# Reshaping a nanobody against a DnaK suppressor-like protein

A phenylalanine sits on a helix of the target, with leucines and arginines for neighbors, offering a binder an aromatic surface amid positive charge. The target is a DnaK suppressor-like protein from Desulfuromonas, possibly a single domain of it, and the binder is a nanobody. All structures and outcomes here were computed, and no affinity was measured.

Target sequence: MNKSQRQRIKRRIEAQLTCFERQARQGQLSRGDLLRSFRLRSALARVDSESFGRCLRCEQPLNFDLLQNHPERMICGECLNRS

Starting nanobody: QVQLQESGGGLVQAGGSLRLSCAASGSIFRISVMGWYRQAPGKQRELLASINIAGDTLYADSVKDRFTISRDNAKNTVYLQINSLKPEDTAVYYCNSLRETPLGTLYDYWGQGTQVTVSS

Predicted complex (target, then binder):
């Protein structure tokens, strides 16, 4: 994943965190979005790293379109489907 | 089965402090996001504070700077230190345990709650 792609993902993470943090400050963040907010904070801390965007189980690159919509993802679809 | 047991509530004068505890039974505490909520009569349950397995925290503005969440993974216990209490803090306080499986399924559990009553 190149630097330009990581910067697009970084901006999406920042925008989504702004929204979730506002809801949390109001005491109104849903439980699903609470989990996502913690994952997005972790993703933001990692987004400039060379290791960002690799599956934790198989180390293959995650899909860029997936990461644009779900930058918190750390496991690829194939590894999720393995039982 | 995960069970959550809150303790530490009670009656306290305005300006006082309490330390709420939530002891978790079961094996999943160390993989769960823990949270404290409260519900006053006639009001919706509101999120106060949450802490993930790494110790990162999140607070509502209504309690920021007065309440502190912490966790002790060795004791499977989460705490809420509640300082500078006001009558408006009177509510039932609930502990919540929340995790997500890799497939996206949410598991959440709630304690039975502990009453905090703040007198003027």
């Amino acid at each position: 994943m190149n630097k330009s792609q990581r910067q697009r993902i970084k901006r999406r993470i920042e925008a989504q965190l702004t929204c979730f943090e506002r809801q949390a400050r109001q005491g109104q963040l849903s439980r699903g979005d609470l989990l996502r907010s913690f994952r997005l904070r972790s993703a933001l801390a990692r987004v400039d790293s060379e290791s960002f965007g690799r599956c934790l189980r198989c180390e293959q690159p995650l899909n860029f379109d997936l990461l644009q919509n779900h930058p918190e993802r750390m496991i690829c679809g194939e590894c999720l489907n393995r039982s | 089965q995960v069970q959550l047991q809150e303790s530490g509530g009670g009656l306290v004068q305005a300006g006082g402090s309490l330390r709420l505890s939530c002891a978790a039974s079961g094996s999943i505490f160390r993989i769960s996001v823990m949270g404290w909520y409260r519900q006053a009569p006639g009001k919706q349950r509101e999120l106060l504070a949450s802490i993930n397995i790494a110790g990162d925290t999140l607070y509502a503005d209504s309690v920021k700077d007065r309440f502190t969440i912490s966790r002790d993974n060795a004791k499977n216990t989460v705490y809420l230190q509640i300082n500078s209490l006001k009558p408006e803090d009177t509510a039932v306080y609930y502990c919540n345990s929340l995790r997500e499986t890799p497939l996206g399924t949410l598991y959440d559990y709630w304690g039975q709650g502990t009453q905090v009553t703040v007198s003027s």

Numbering is sequential along each chain, not by an antibody scheme. At the start, CDR2 gathered around target F38, CDR3 reached target R31, L35, R39 and L80, and the framework met target R25, G27 and R31. Each variant was made from the running best and compared with it. Substitutions always refer to the binder.

## N52→G/L98→I

This variant was predicted to bind more tightly and became the running best. In CDR2, glycine gave up most of the asparagine's contact with target F38, while binder D56 gained a salt bridge to target R41. In CDR3, I98 lay against target R31 and L35 as leucine had. Its branching may suit that nonpolar surface, but the two substitutions were not separated.

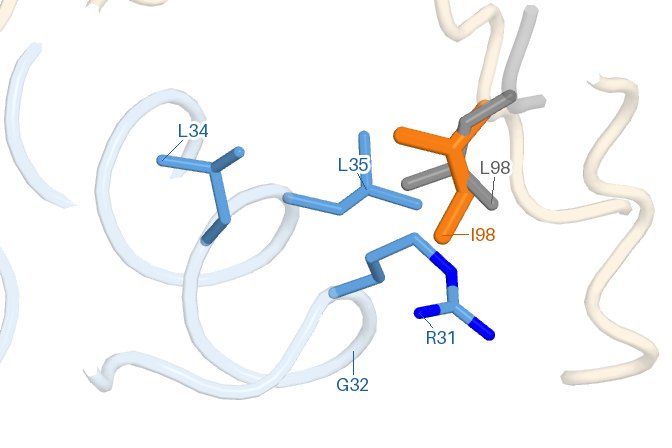
L98→I beside target R31, G32, L34 and L35, with the old side chain gray, the new one orange and the target's residues blue. These views use one predicted model apiece and draw its polar contacts as dashes; the text follows the consensus of the predictions, so the two can differ.

## D56→N/P102→G

The pair was far inferior by the score. N56 still rested on target F38 but, being neutral, lost the salt bridge to R41. CDR3 position 102 only grazed target L80 with either residue. Lost charge or a loop loosened by glycine could explain the drop.

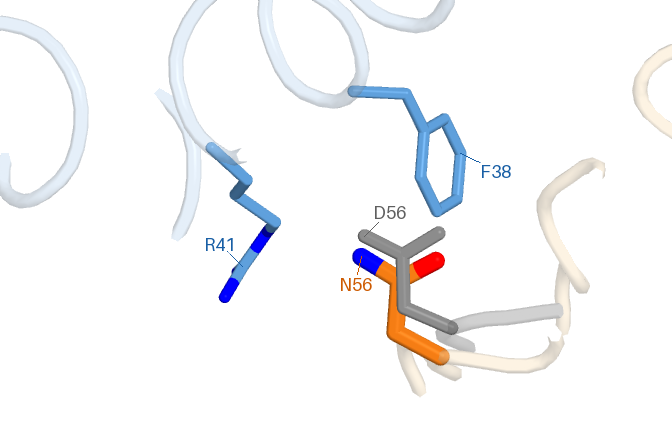
D56→N with target F38 and R41.

## P102→Y/L106→I/D108→Y

These CDR3 substitutions underperformed in silico. Y108 kept contact with target R31 but forfeited the aspartate's salt bridge. I106 settled against target L35, and Y102 merely brushed R57, I75 and L80. Binder V33 also lost target L35, and binder E100 its backbone hydrogen bond to target R39. The added nonpolar surface apparently did not repay these losses.

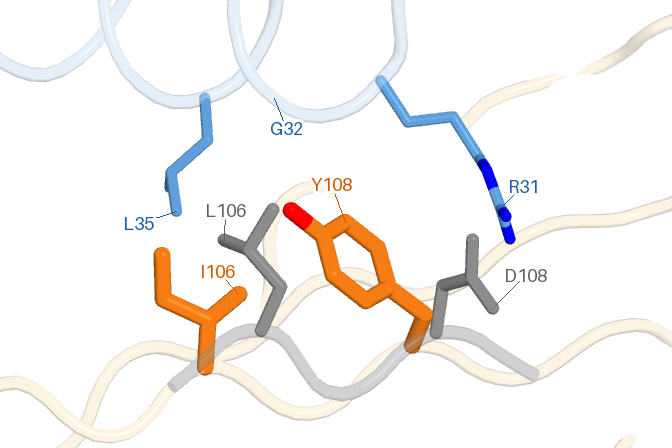
D108→Y and L106→I near target R31, G32 and L35.

## G52→N/L106→I

The predicted affinity was about unchanged, and the running best stayed. The restored N52 leaned on target F38 again, while I106 made no lasting contact. Binder D56 lost its salt bridge to target R41 without evident cost, so that bridge may be dispensable. The tie also hints that I98 mattered more than G52 earlier, though I106 clouds the comparison.

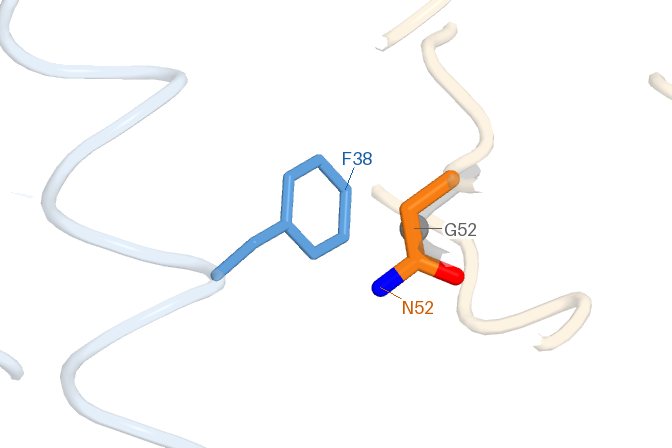
G52→N next to target F38.

## I98→E/L103→Q

This variant was predicted to bind far more weakly. The complex could not be modelled reliably, leaving its contacts unknown. Binder I98 had covered target R31 and L35, and binder L103 had met target L80. Although glutamate could in principle pair with R31, burying its charge beside L35 would probably be costly.

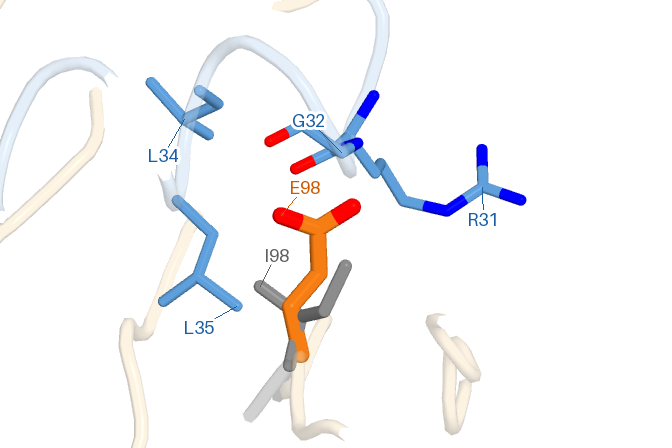
I98→E, laid onto the earlier design's pose, with target R31, G32, L34 and L35.

## V33→Y/N96→D

Together these were expected to reduce affinity sharply, and no dependable binding mode emerged. V33 in CDR1 had nestled among target L34, L35 and F38, where a tyrosine may be too large. Binder N96 had only skimmed target R31, and an acid there evidently did not rescue the variant.

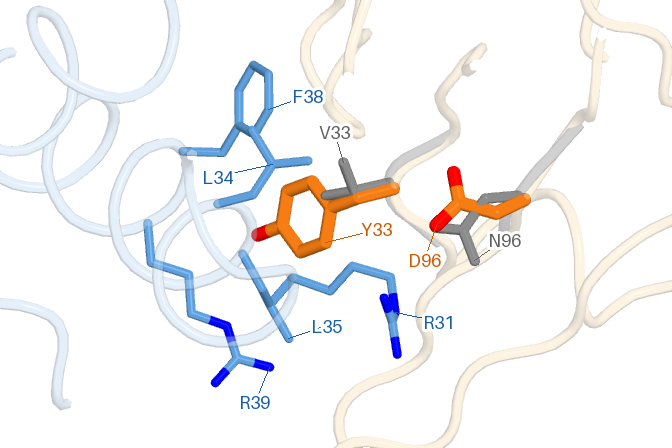
V33→Y and N96→D, laid onto the earlier design's pose, near target R31, L34, L35, F38 and R39.

## S50→G/L58→I

This CDR2 pair outperformed the running best in silico and replaced it. Glycine withdrew most of the serine's contact with target L34 and F38. I58 kept target F38 and exchanged R41 for E21 and A24. Removing a hydroxyl from a nonpolar patch may have helped, as may the isoleucine's different fit.

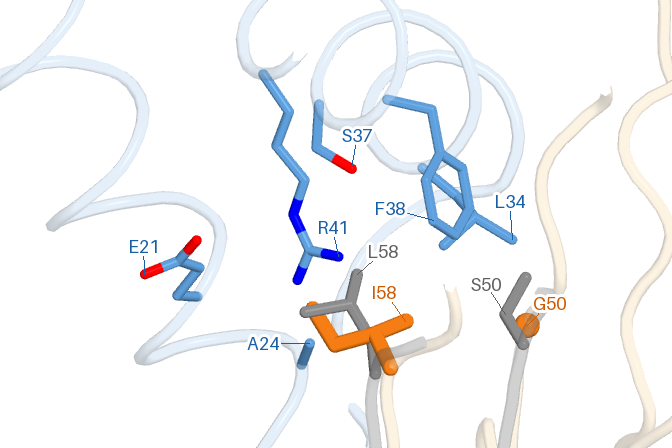
L58→I and S50→G among target E21, A24, L34, S37, F38 and R41.

## A54→L/I58→L/I98→D

The trio was predicted to destabilize the complex severely, with no trustworthy placement of the binder. A54 in CDR2 had made no regular contact, and leucine at 58 had been accommodated before. Suspicion therefore falls on D98, which again put an acid where isoleucine had met target L35, although it was not tested alone.

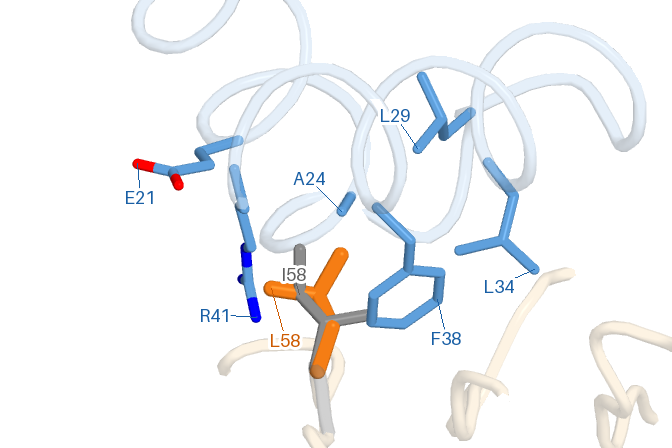
I58→L, laid onto the earlier design's pose, with target E21, A24, L29, L34, F38 and R41.

## G50→S/G52→H/E100→Q

This variant was inferior by the score. S50 and H52 both pressed on target F38, but binder I58 lost target E21 and A24. In CDR3, Q100 kept a hydrogen bond to target R39 without the glutamate's salt bridge. Binder D61 gained a salt bridge to target R25, which apparently did not compensate.

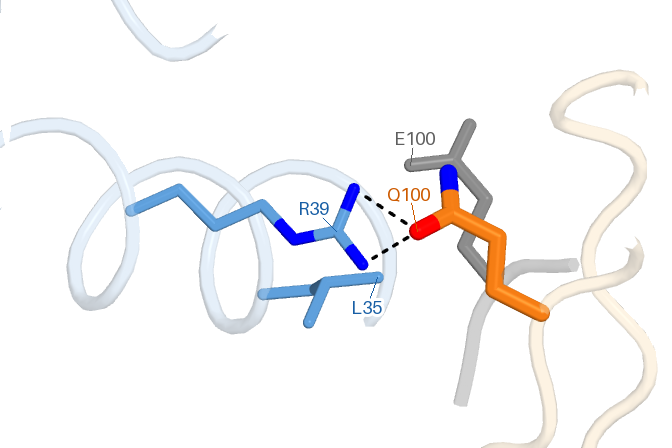
E100→Q beside target L35 and R39.

## I51→F/G52→R

A much weaker complex was predicted, and its geometry was uncertain. Both original CDR2 residues had lain at the margin of target F38. Phenylalanine might disturb the nanobody's own packing, while arginine would bring positive charge near target R41.

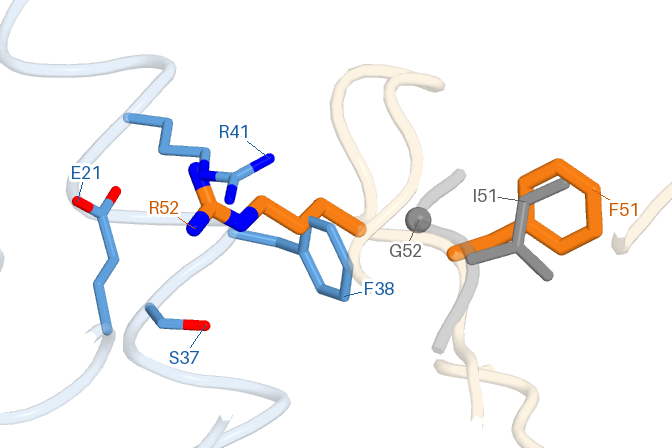
G52→R and I51→F, laid onto the earlier design's pose, near target E21, S37, F38 and R41.

## G50→L/I98→A/L103→F

These substitutions underperformed by a wide margin in silico. The binder shifted, with L50 now against target L34, L35 and F38. A98 lost target R31 and scarcely reached L35, and F103 left L80. Despite new contacts elsewhere, framework L47 lost its backbone hydrogen bond to target G27. Adding bulk at 50 while removing it at 98 may have tilted the interface.

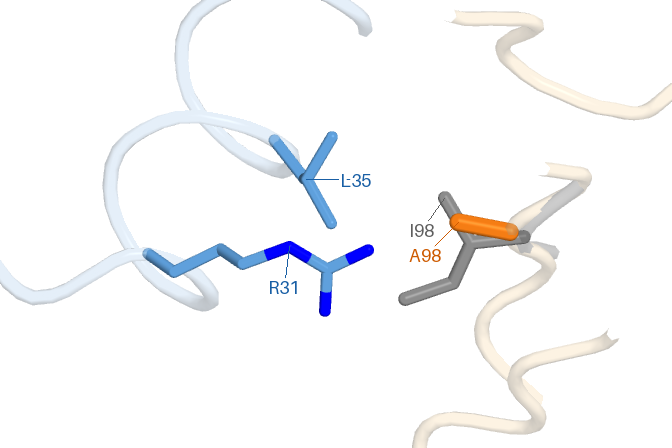
I98→A with target R31 and L35, the old binder laid onto the new pose.

## G50→R/D56→S

The variant was expected to reduce affinity greatly and gave no credible binding mode. Arginine at 50 would have to fit a long, charged side chain beside target L34 and F38. Serine at 56 also removed the acid that had paired with target R41.

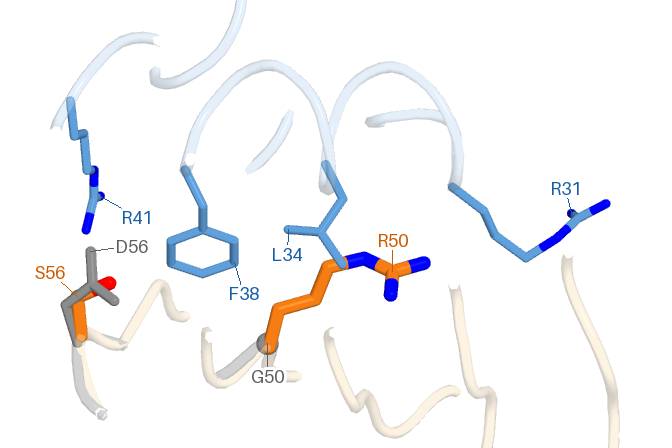
G50→R and D56→S, laid onto the earlier design's pose, with target R31, L34, F38 and R41.

## M34→F/L103→R/L106→R

This combination was predicted to stabilize the complex and became the running best. R103 replaced leucine's nonpolar contact with hydrogen bonds to the backbone of target L80 and to N81, a role suited to a long hydrogen-bond donor. R106 moved onto target G32, and binder F34 in CDR1 lightly touched target L34. Binder E100 kept only its salt bridge to target R39. The new hydrogen bonds are a plausible source of the gain, but no substitution was isolated.

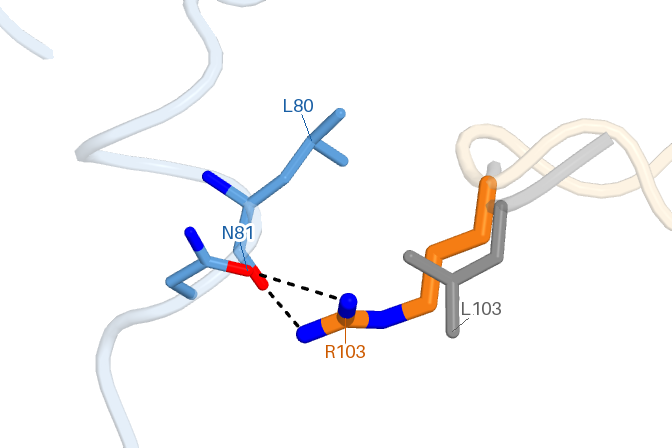
L103→R with target L80 and N81.

## G50→H/R103→H

The two histidines were far inferior by the score, and the binder could not be placed with confidence. H50 may have crowded target L34 and F38, while the shorter H103 may have been unable to reach target L80 and N81 as arginine had.

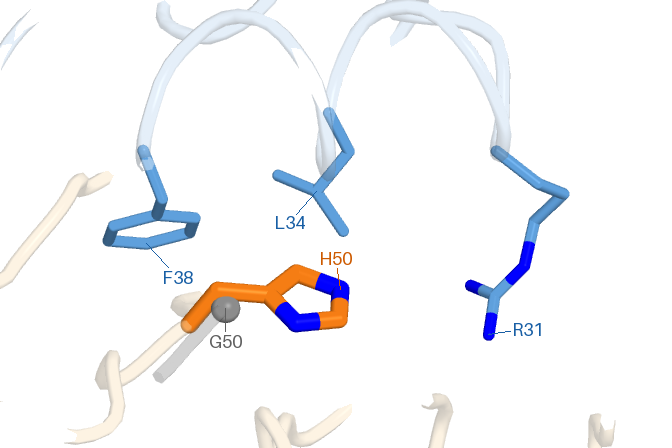
G50→H near target R31, L34 and F38.

## F34→W/D108→P

This variant was predicted to bind much more weakly. The binder moved, and W34 stayed at the fringe of target L34. P108 made a backbone hydrogen bond to target R31 in place of the salt bridge. Binder Y37, R103 and R106 lost contacts with target R31, L80 and G32, respectively, suggesting that the disturbance spread beyond the substituted sites.

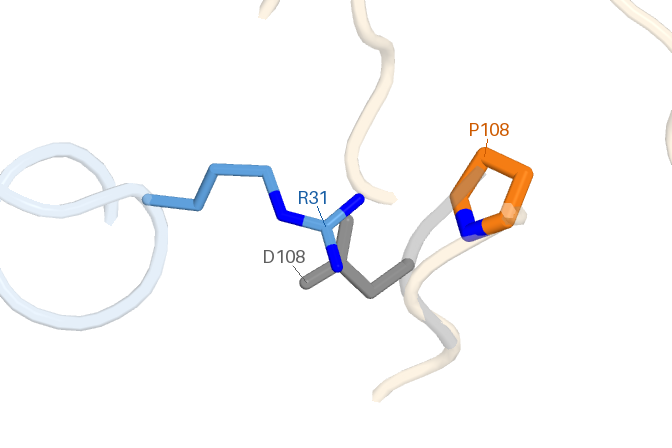
D108→P beside target R31.

## G35→N/G52→A/R106→A

These substitutions were predicted to destabilize the complex strongly, leaving no reliable model. A106 removed the side chain that had rested on target G32. The binder's two glycines had been in slight contact with target L34 and F38. Since position 52 had accepted asparagine, crowding at 35 seems likelier than at 52, but the contacts do not settle the cause.

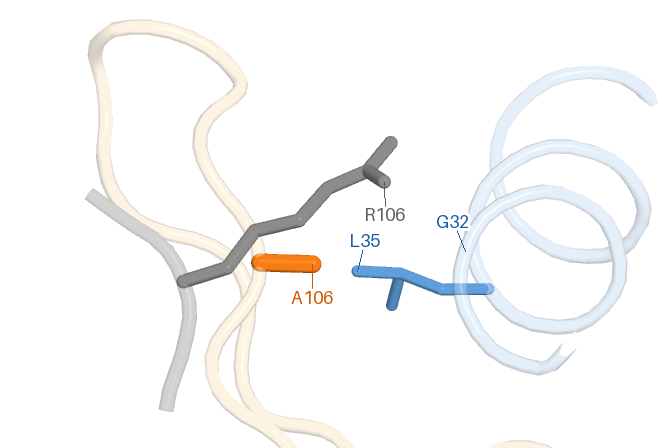
R106→A, laid onto the earlier design's pose, with target G32 and L35.

## What the predictions favor

The best design carried M34→F/S50→G/N52→G/L58→I/L98→I/L103→R/L106→R. It was far superior to the start by the score, with a confidently modelled interface.

Final nanobody: QVQLQESGGGLVQAGGSLRLSCAASGSIFRISVFGWYRQAPGKQRELLAGIGIAGDTIYADSVKDRFTISRDNAKNTVYLQINSLKPEDTAVYYCNSIRETPRGTRYDYWGQGTQVTVSS

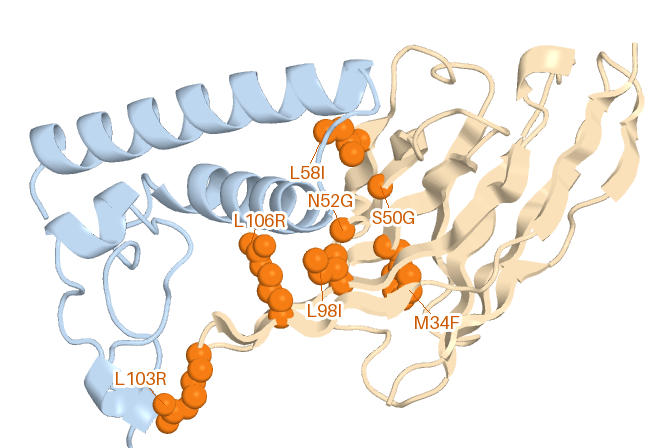
The whole final complex, target pale blue and binder pale orange, with the side chains that differ from the start as orange spheres.

The predictions favored compact, branched nonpolar residues at binder positions 33, 58 and 98, covering target L34, L35 and F38, with glycine at 50. Around this patch, binder acids D56, E100 and D108 paired with target R41, R39 and R31, although the R41 bridge was once lost without cost. Binder R103 hydrogen-bonded to target L80 and N81, and binder R106 lay on target G32. Framework L47 and D61 held the target's backbone at G27 and R25, while Y37 and W110 flanked target R31.

Because substitutions came in groups, the cautions are inferences. The predictions argued against large residues at 33 or 50, an acid or alanine at 98, and giving up the acid at 100 or 108. They favored a binder with a snug nonpolar center and acids at the rim to meet the target's arginines.